Editing an antibody against a paired amphipathic helix protein

Our target was a paired amphipathic helix protein from Cordyceps militaris, or possibly one domain of it. The site lay mostly on helices, where hydrophobic side chains sat beside several glutamines.

Here is the target sequence: MEKQLAEETPGPGFDPAALNGPLSFVLDVQKRLESQPETYQSFLASFQEYQKALASPDASKDKHLAALRTKVVSLLQDHPDLSKEFEQYFAPNK

And here is the starting antibody Fv: VH: EVKLLESGGGLVQPGGSLKLSCAASGFTFDLYYINWVRQAPGKGLEWIGEIDLNTGTTNYTPSLKDKFIISRDNAKNTLYLQMIKVRSEDTALYYCVREFKVLYQFLSWGQGTLVTVSA VL: QAVVTQESALTTSPGETVTLTCRSSTGAGALGYGANWVQEKPDHLFTGLIGGMNHRVPGVPARFSGSLIGDKAALTITGAQTEDEAIYFCALRYGDYVVFGGGTKLTVL

Co-folded model of the target and the binder:
């Protein structure tokens, strides 16, 4: 499991300009939280909850994104660089 | 390198069964679903279902759930699509598709395996 | 059952900007998960392009972009190239299942 995670990370020749920002961010979080699996799973669950909330007929993207931001910032409070990376890719107005 | 390789297709008679395989490598399982998608000759794409590689949870197109069983074998890094009581309309290329589960994004597609249902 | 509708065919020229659309029979609510866009080239070669809140799949050229406009998802090719001649499918998620559109044949002349 851990070995396959490291092998998935793009190699030296990978074009960063072609990267999916949210995918790259989640891979960064996964690597950083290798020793904190409960925190990592809570982080993943927060995104799944966000996506399911957007499927509601009365969904408000900004309100649900603000809720997601609050959860993610709290979960990553010991990793302020990752919280900043989250804001780069999931800003309220994109 | 991410690789998805389907196999197990071939000729099958109506009413028969067939089990397709998807060999998956080059990525960690906890971030992804594998989807099964098919394309009948001269037709568009039809989503069959998905499996969460980490939990084994499956979902299916509602009208197809009695026709297909999606499963996995973690030891072999292989996903399966069991086809039950096949009919002529099940003739198609069958693909496995890697999906980033955080954002429901389709990433990698396999090359497909052909199932032909003929009397 | 939900139906996802795309233009059957579009024609463009090299260097032009072209936009393909994708709409759910159930309205804009089906766009909550965004849309996936997939390219089919001969023979049955499928490549993911766009998905996950309109983000490009790694390796996809920057001329491809996705957006949500009203009740439609859109794929825009800015500066189309001859190799962009292909069939383009969109897919929309309806909670626990996914529906593909019928595909748009893009011709680049």
């Amino acid at each position: 499991m851990e070995k396959q995670l490291a092998e998935e990370t793009p190699g030296p020749g990978f074009d960063p300009a072609a990267l999916n920002g949210p995918l790259s961010f989640v891979l960064d979080v996964q690597k950083r939280l290798e020793s904190q699996p409960e925190t990592y799973q809570s982080f993943l669950a927060s995104f799944q909850e966000y996506q399911k909330a957007l499927a509601s007929p009365d969904a408000s993207k900004d309100k649900h994104l603000a809720a997601l931001r609050t959860k993610v910032v709290s979960l990553l409070q010991d990793h302020p660089d990752l919280s900043k990376e989250f804001e780069q890719y999931f800003a309220p107005n994109k | 390198e991410v690789k998805l390789l389907e196999s197990g297709g071939g000729l099958v008679q109506p009413g028969g069964s067939l089990k397709l395989s998807c060999a998956a490598s080059g990525f960690t399982f906890d971030l992804y679903y594998i989807n099964w998608v098919r394309q009948a000759p001269g037709k568009g794409l039809e989503w069959i279902g998905e499996i969460d590689l980490n939990t084994g949870t499956t979902n299916y197109t509602p009208s197809l759930k009695d026709k297909f069983i999606i499963s996995r074998d973690n030891a072999k890094n292989t996903l399966y699509l069991q086809m039950i009581k096949v009919r002529s309309e099940d003739t198609a290329l069958y693909y496995c598709v890697r999906e980033f589960k955080v954002l429901y994004q389709f990433l990698s597609w396999g090359q497909g395996t052909l199932v032909t249902v003929s009397a | 059952q939900a139906v996802v509708t795309q233009e059957s065919a579009l024609t463009t020229s090299p260097g032009e900007t072209v936009t393909l659309t994708c709409r759910s029979s159930t309205g804009a609510g089906a766009l909550g998960y965004g849309a996936n866009w997939v390219q089919e080239k001969p023979d049955h070669l499928f490549t993911g392009l766009i998905g996950g809140m309109n983000h490009r799949v790694p390796g996809v050229p920057a001329r491809f972009s996705g957006s949500l406009i009203g009740d439609k998802a859109a794929l825009t090719i800015t500066g189309a190239q001859t190799e962009d001649e292909a069939i383009y499918f969109c897919a929309l998620r309806y909670g626990d299942y996914v529906v593909f559109g019928g595909g748009t044949k893009l011709t680049v002349l």

Numbering runs sequentially along each chain, and I'll label antibody residues heavy or light. At the start, the third heavy-chain binding loop, CDR-H3, covered target P22, L23, V26 and F47. Every structure and every effect on binding came from a prediction model's view of the interface, with nothing measured. Each step edited the best design so far, which I'll call the reference.

The first step was light M53D, in CDR-L2, where the methionine had rested against target F90. It was predicted to stabilize the complex greatly and became the reference. The aspartate only grazed target K61, but the antibody shifted: heavy F100 reached target P22, and heavy K101 and V102 gained backbone hydrogen bonds to target Q51. A negative charge near the lysine may have favored this new seating.

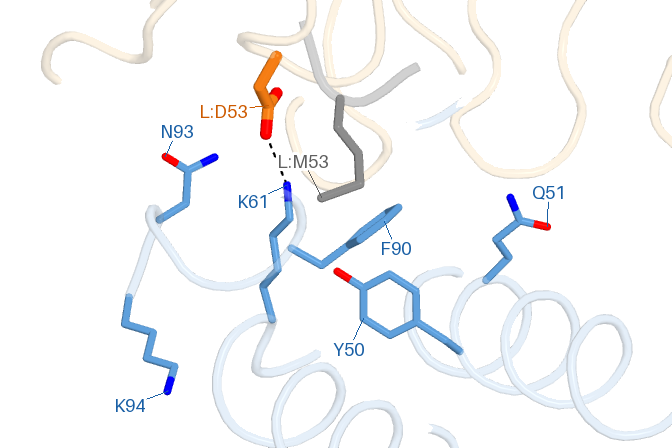
Light M53D is shown near target K61 and F90, with the old side chain gray, the new one orange and target residues blue. Dashes in these pictures mark polar contacts in a single prediction; a bond that most other predictions lack is treated as absent in the text.

Next came light P58W, at a proline lying against target L19 and L23. The prediction was a large destabilization, and the reference stood. The variant could not be placed reliably, so I can only suggest that tryptophan was too bulky, or that the loop needed proline's rigidity.

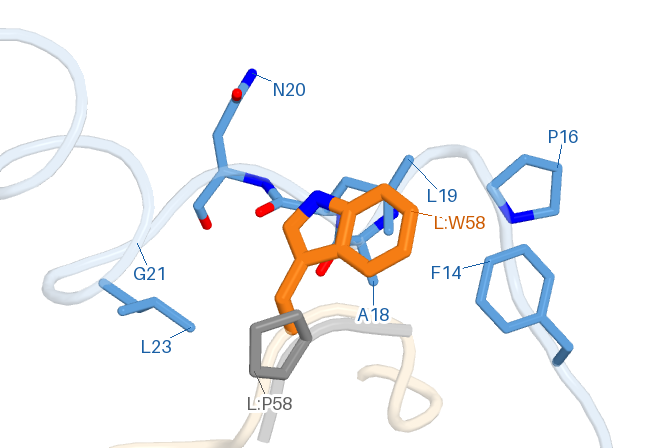
Light P58W is laid onto the earlier pose, near target L19 and L23.

Step three combined heavy V102W + heavy L103Q + light Y33G. The valine had touched target V26 and F47 and bonded through its backbone to Q51, the leucine had met target P22 and F90, and the tyrosine target A55. Together the edits were predicted to destabilize the complex severely and were dropped. No dependable pose emerged. Crowding and lost hydrophobic contact were both plausible, but no single edit could be blamed.

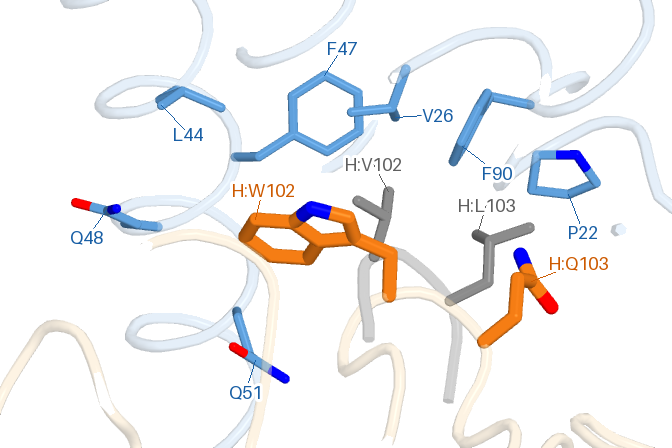
Heavy V102W + heavy L103Q appear with target P22, V26, F47 and F90.

Step four was heavy N54K + heavy Y104R + light G29A. Of the old residues, only the tyrosine had a steady partner, target Q51. This set was predicted to stabilize the complex, and all three edits were carried forward. The lysine formed a hydrogen bond to target Q41, the arginine still lay against Q51, and the alanine made no lasting contact. Lysine's longer reach may have helped, though it was never tested alone.

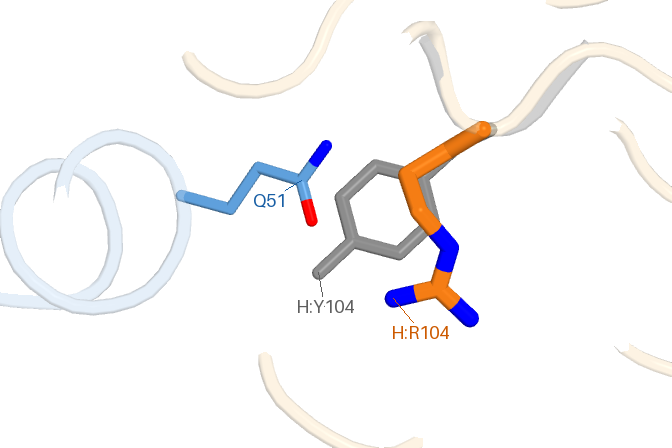
Heavy Y104R is shown beside target Q51.

Then came heavy K101G, at a lysine that leaned on target Q48 and made a backbone hydrogen bond to Q51. Glycine was predicted to destabilize the complex, so lysine stayed. The backbone bond survived, but the Q48 contact went. The side chain probably contributed in its own right, and glycine may also have loosened the loop.

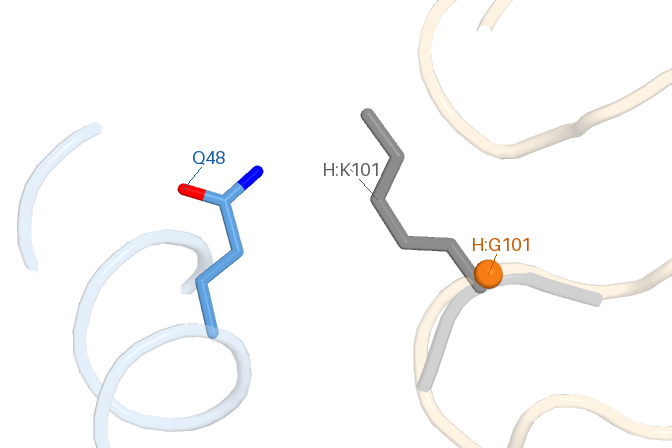
Heavy K101G is shown beside target Q48.

Step six, light D53M, restored the starting residue where aspartate by now formed a salt bridge with target K61. The complex was predicted to be less stable, and the reference held. Methionine found no consistent partner, which suggested that the charge pair mattered.

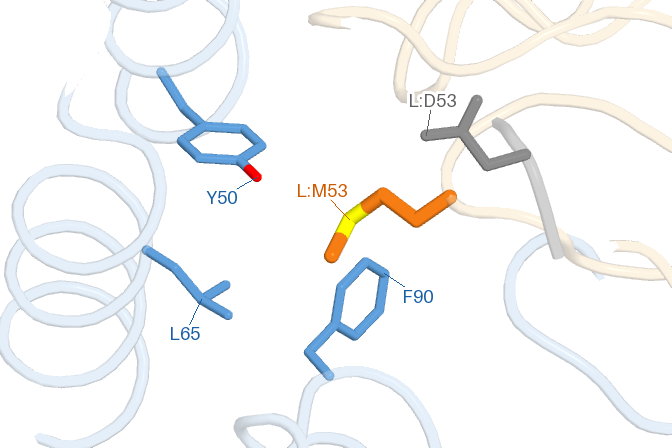
Light D53M appears near target Y50, L65 and F90, with the old binder laid onto the new pose.

Step seven was heavy G26Y + heavy D30T + heavy F100L. The glycine had no regular contact, the aspartate brushed target Y40, Q41 and L44, and the phenylalanine covered target P22, L23 and V26. A large predicted destabilization ruled this set out. There was no trustworthy pose to inspect. Losing the aromatic ring was one possible cause, inseparable here from the other edits.

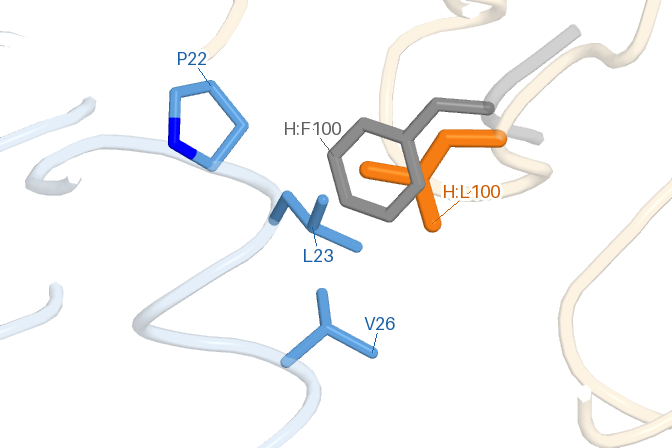
Heavy F100L is shown with target P22, L23 and V26.

Step eight, light G32Y, replaced a CDR-L1 glycine that skimmed target L54 and K61. It was predicted to stabilize the complex and joined the reference. The tyrosine itself made no steady target contact, but heavy Y32 now met target L23, and light Y33 met target L54. The benefit was presumably indirect, perhaps from restraining a flexible loop.

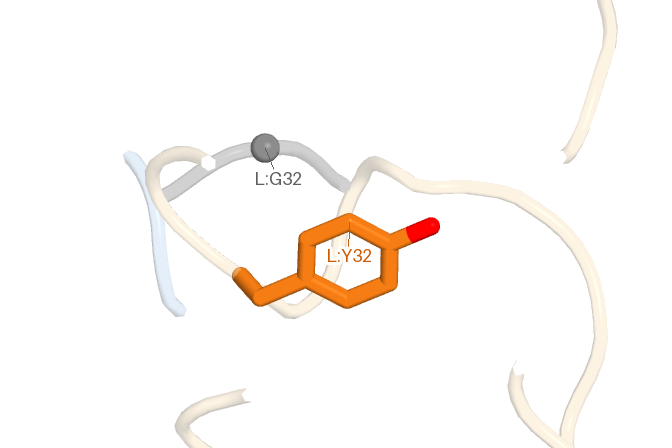
Light G32Y is shown with no target residue close enough to draw.

On this reference, step nine tried light D53M, again replacing the aspartate paired with target K61. The edit was predicted to destabilize the complex and was discarded. As before, the salt bridge vanished with nothing steady in its place, supporting a preference for negative charge here.

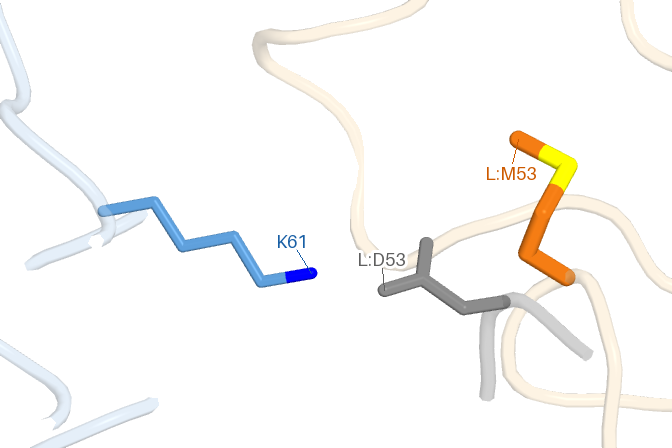
Light D53M is shown beside target K61.

Step ten was light G95D, at a CDR-L3 glycine just within reach of target A55. Predicted stability fell, so glycine remained. The aspartate sat more firmly against A55, but heavy Y32 lost target L23 and light Q39 lost target P12. Alanine offers a charged group no partner, and accommodating it may have disturbed those distant contacts.

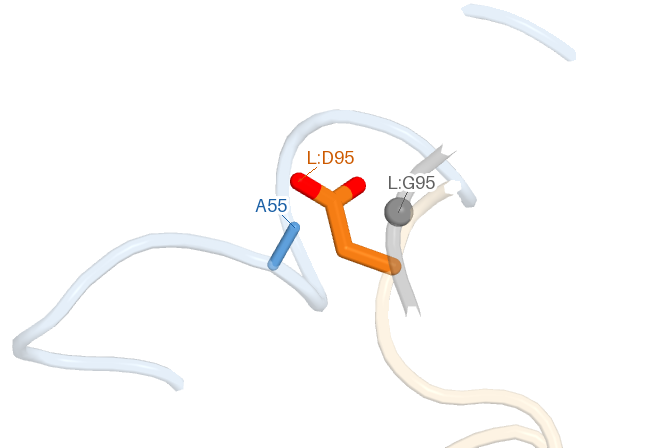
Light G95D is shown beside target A55.

Step eleven joined heavy L31V + heavy Y32P + heavy F100Y. The leucine had contacted target V26 and L44, the tyrosine target L23, and the phenylalanine target P22, L23 and V26. The trio was predicted to destabilize the complex strongly and was set aside. Its placement was too uncertain to read contacts. A shorter side chain, a proline in the loop or a hydroxyl on a hydrophobic surface could each have contributed.

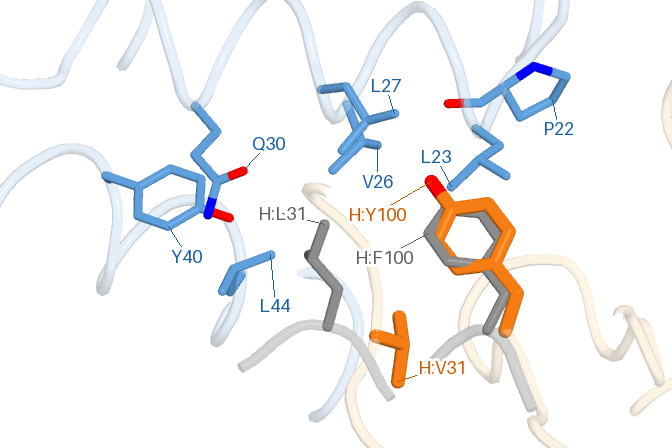
Heavy F100Y + heavy L31V are laid onto the earlier pose, near target P22, L23, V26 and L44.

Step twelve, heavy L107F, enlarged a residue that lightly touched target L23. Predicted stability was essentially unchanged, and the reference stayed. The ring settled on L23, heavy D30 gained a hydrogen bond to target Q41, and heavy Y33 and D52 bonded to target Q48. Meanwhile heavy Y32 lost target L23, and light Q39 and L49 lost target P12. Gains and losses apparently cancelled.

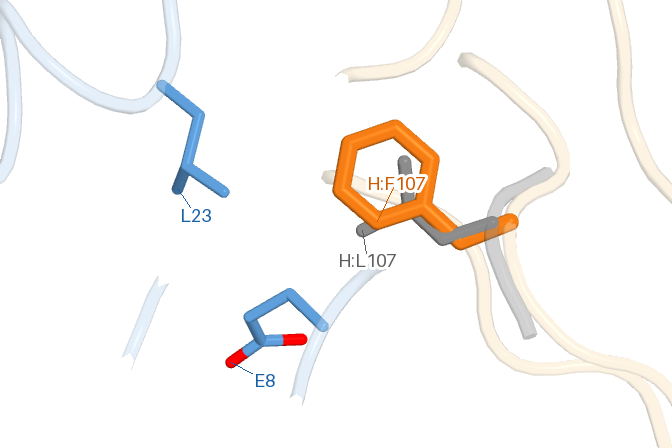
Heavy L107F is shown with target E8 and L23.

Step thirteen was light Y33W, where tyrosine lay against target Q51 and L54. The swap was predicted to destabilize the complex and was not kept. Tryptophan held Q51 but not L54, and light Q39 parted from target P12. The larger ring seemed to fit this helix surface less well.

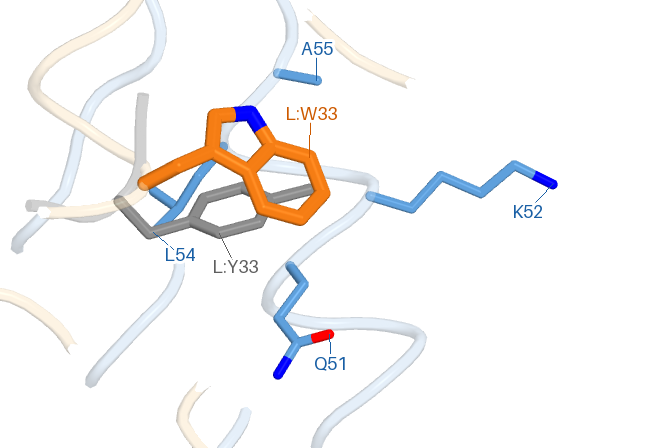
Light Y33W is shown with target Q51, L54 and A55.

Step fourteen was heavy D30N + light Y32G + light D53M. Heavy D30 had a hydrogen bond to target Q30, light Y32 had no steady partner, and light D53 paired with target K61. The predicted destabilization was large, leaving the reference in place. The asparagine only brushed target Q30, as the glycine did target L54 and K61. Methionine met target Y50 and F90, light H55 bonded to the backbone of target Y89, and light Q39 lost target P12. The new contacts apparently could not offset undoing two earlier gains and weakening a polar contact, though each edit's share was unknown.

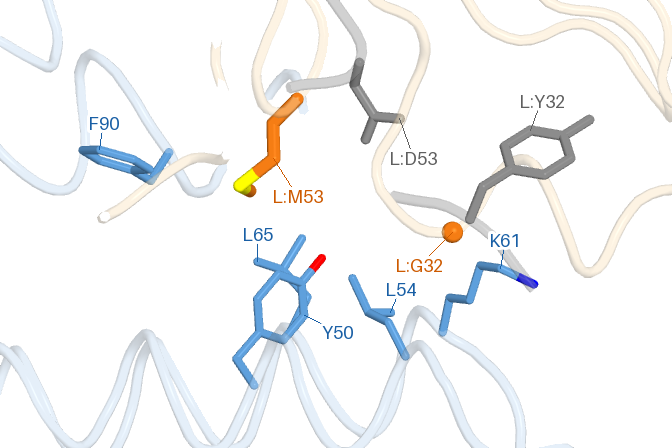
Light D53M + light Y32G appear with target Y50, L54, K61 and F90.

Step fifteen, heavy F100M, changed only the residue covering target P22, L23 and V26. It was predicted to destabilize the complex greatly, so phenylalanine stayed. Methionine touched the same residues, but the antibody shifted. The contacts alone did not explain the loss; perhaps a flat, rigid ring seated the loop as a flexible chain could not.

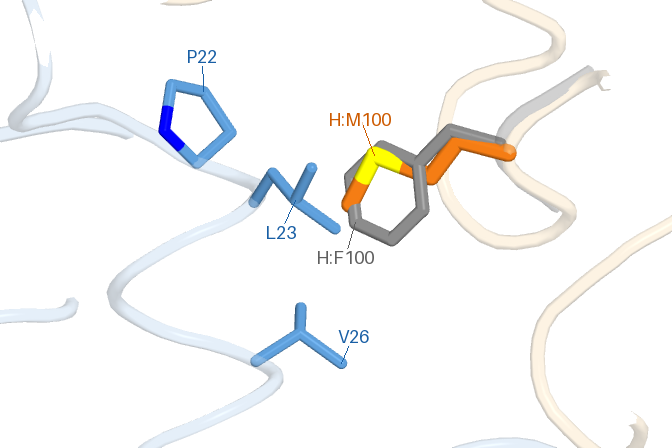
Heavy F100M is shown with target P22, L23 and V26.

Step sixteen, heavy Y32F, removed the hydroxyl from a ring resting on target L23. It was predicted to leave the complex about as stable, and the reference was retained. The L23 contact persisted, although light P61 lost target P12. The hydroxyl therefore looked dispensable.

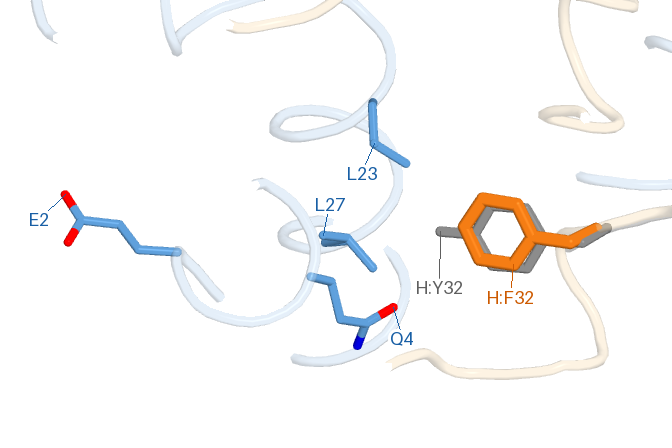
Heavy Y32F is shown with target L23 and L27.

Step seventeen was heavy R104A, at the arginine lying along target Q51. Alanine was predicted to destabilize the complex sharply and was rejected. It scarcely reached Q51, the pose moved, light Q39 and L49 lost target P12, and light P58 lost target L19. Since both tyrosine and arginine had covered Q51, reach may have mattered more than charge.

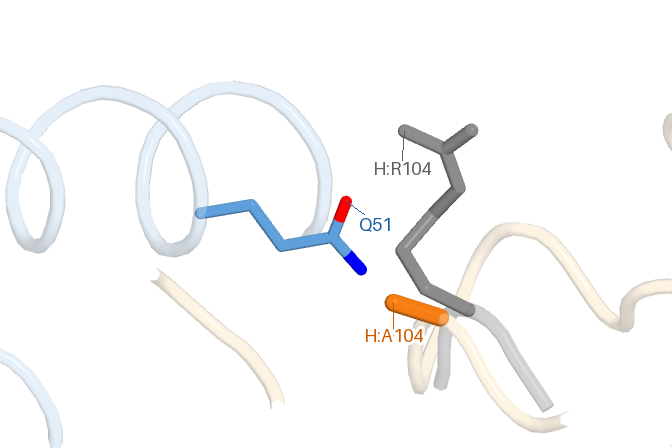
Heavy R104A is shown beside target Q51.

The best design was thus the reference from step eight, carrying heavy N54K + heavy Y104R + light G29A + light G32Y + light M53D. Its complex was confidently modelled and predicted to be far more stable than the starting one.

Here is its sequence: VH: EVKLLESGGGLVQPGGSLKLSCAASGFTFDLYYINWVRQAPGKGLEWIGEIDLKTGTTNYTPSLKDKFIISRDNAKNTLYLQMIKVRSEDTALYYCVREFKVLRQFLSWGQGTLVTVSA VL: QAVVTQESALTTSPGETVTLTCRSSTGAAALYYGANWVQEKPDHLFTGLIGGDNHRVPGVPARFSGSLIGDKAALTITGAQTEDEAIYFCALRYGDYVVFGGGTKLTVL

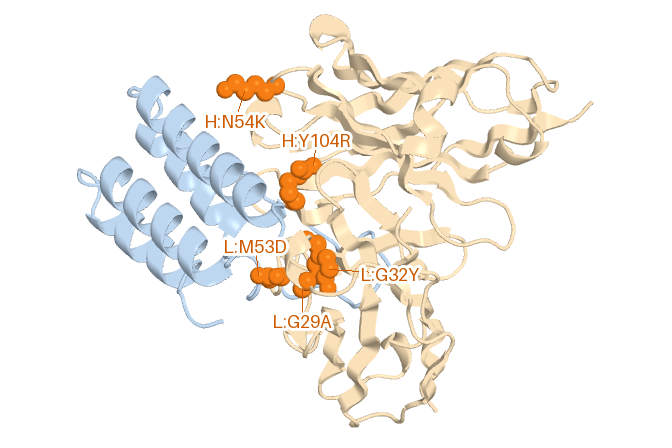
The whole final complex shows the target in pale blue, the binder in pale orange and side chains differing from the start as orange spheres.

So what did this target want? At the center, the predictions favored hydrophobic cover: phenylalanine at heavy 100 over target P22, L23 and V26, with tyrosine or phenylalanine at heavy 32. Heavy L31, V102 and L103 completed that cover, though they were only edited in groups. Light P58 lay on target L19 and L23, and the light framework met the target loop around P12.

Around that center, the predictions favored aspartate at light 53 facing target K61, long side chains at heavy 101 and 104, backbone bonds from CDR-H3 to target Q51, and tyrosines at light 32 and 33. Heavy D30 and K54 supplied hydrogen bonds to target glutamines, with their separate worth untested. The predictions argued against methionine at heavy 100 or light 53, tryptophan at light 33 or 58, aspartate at light 95, and trimming heavy 101 or 104.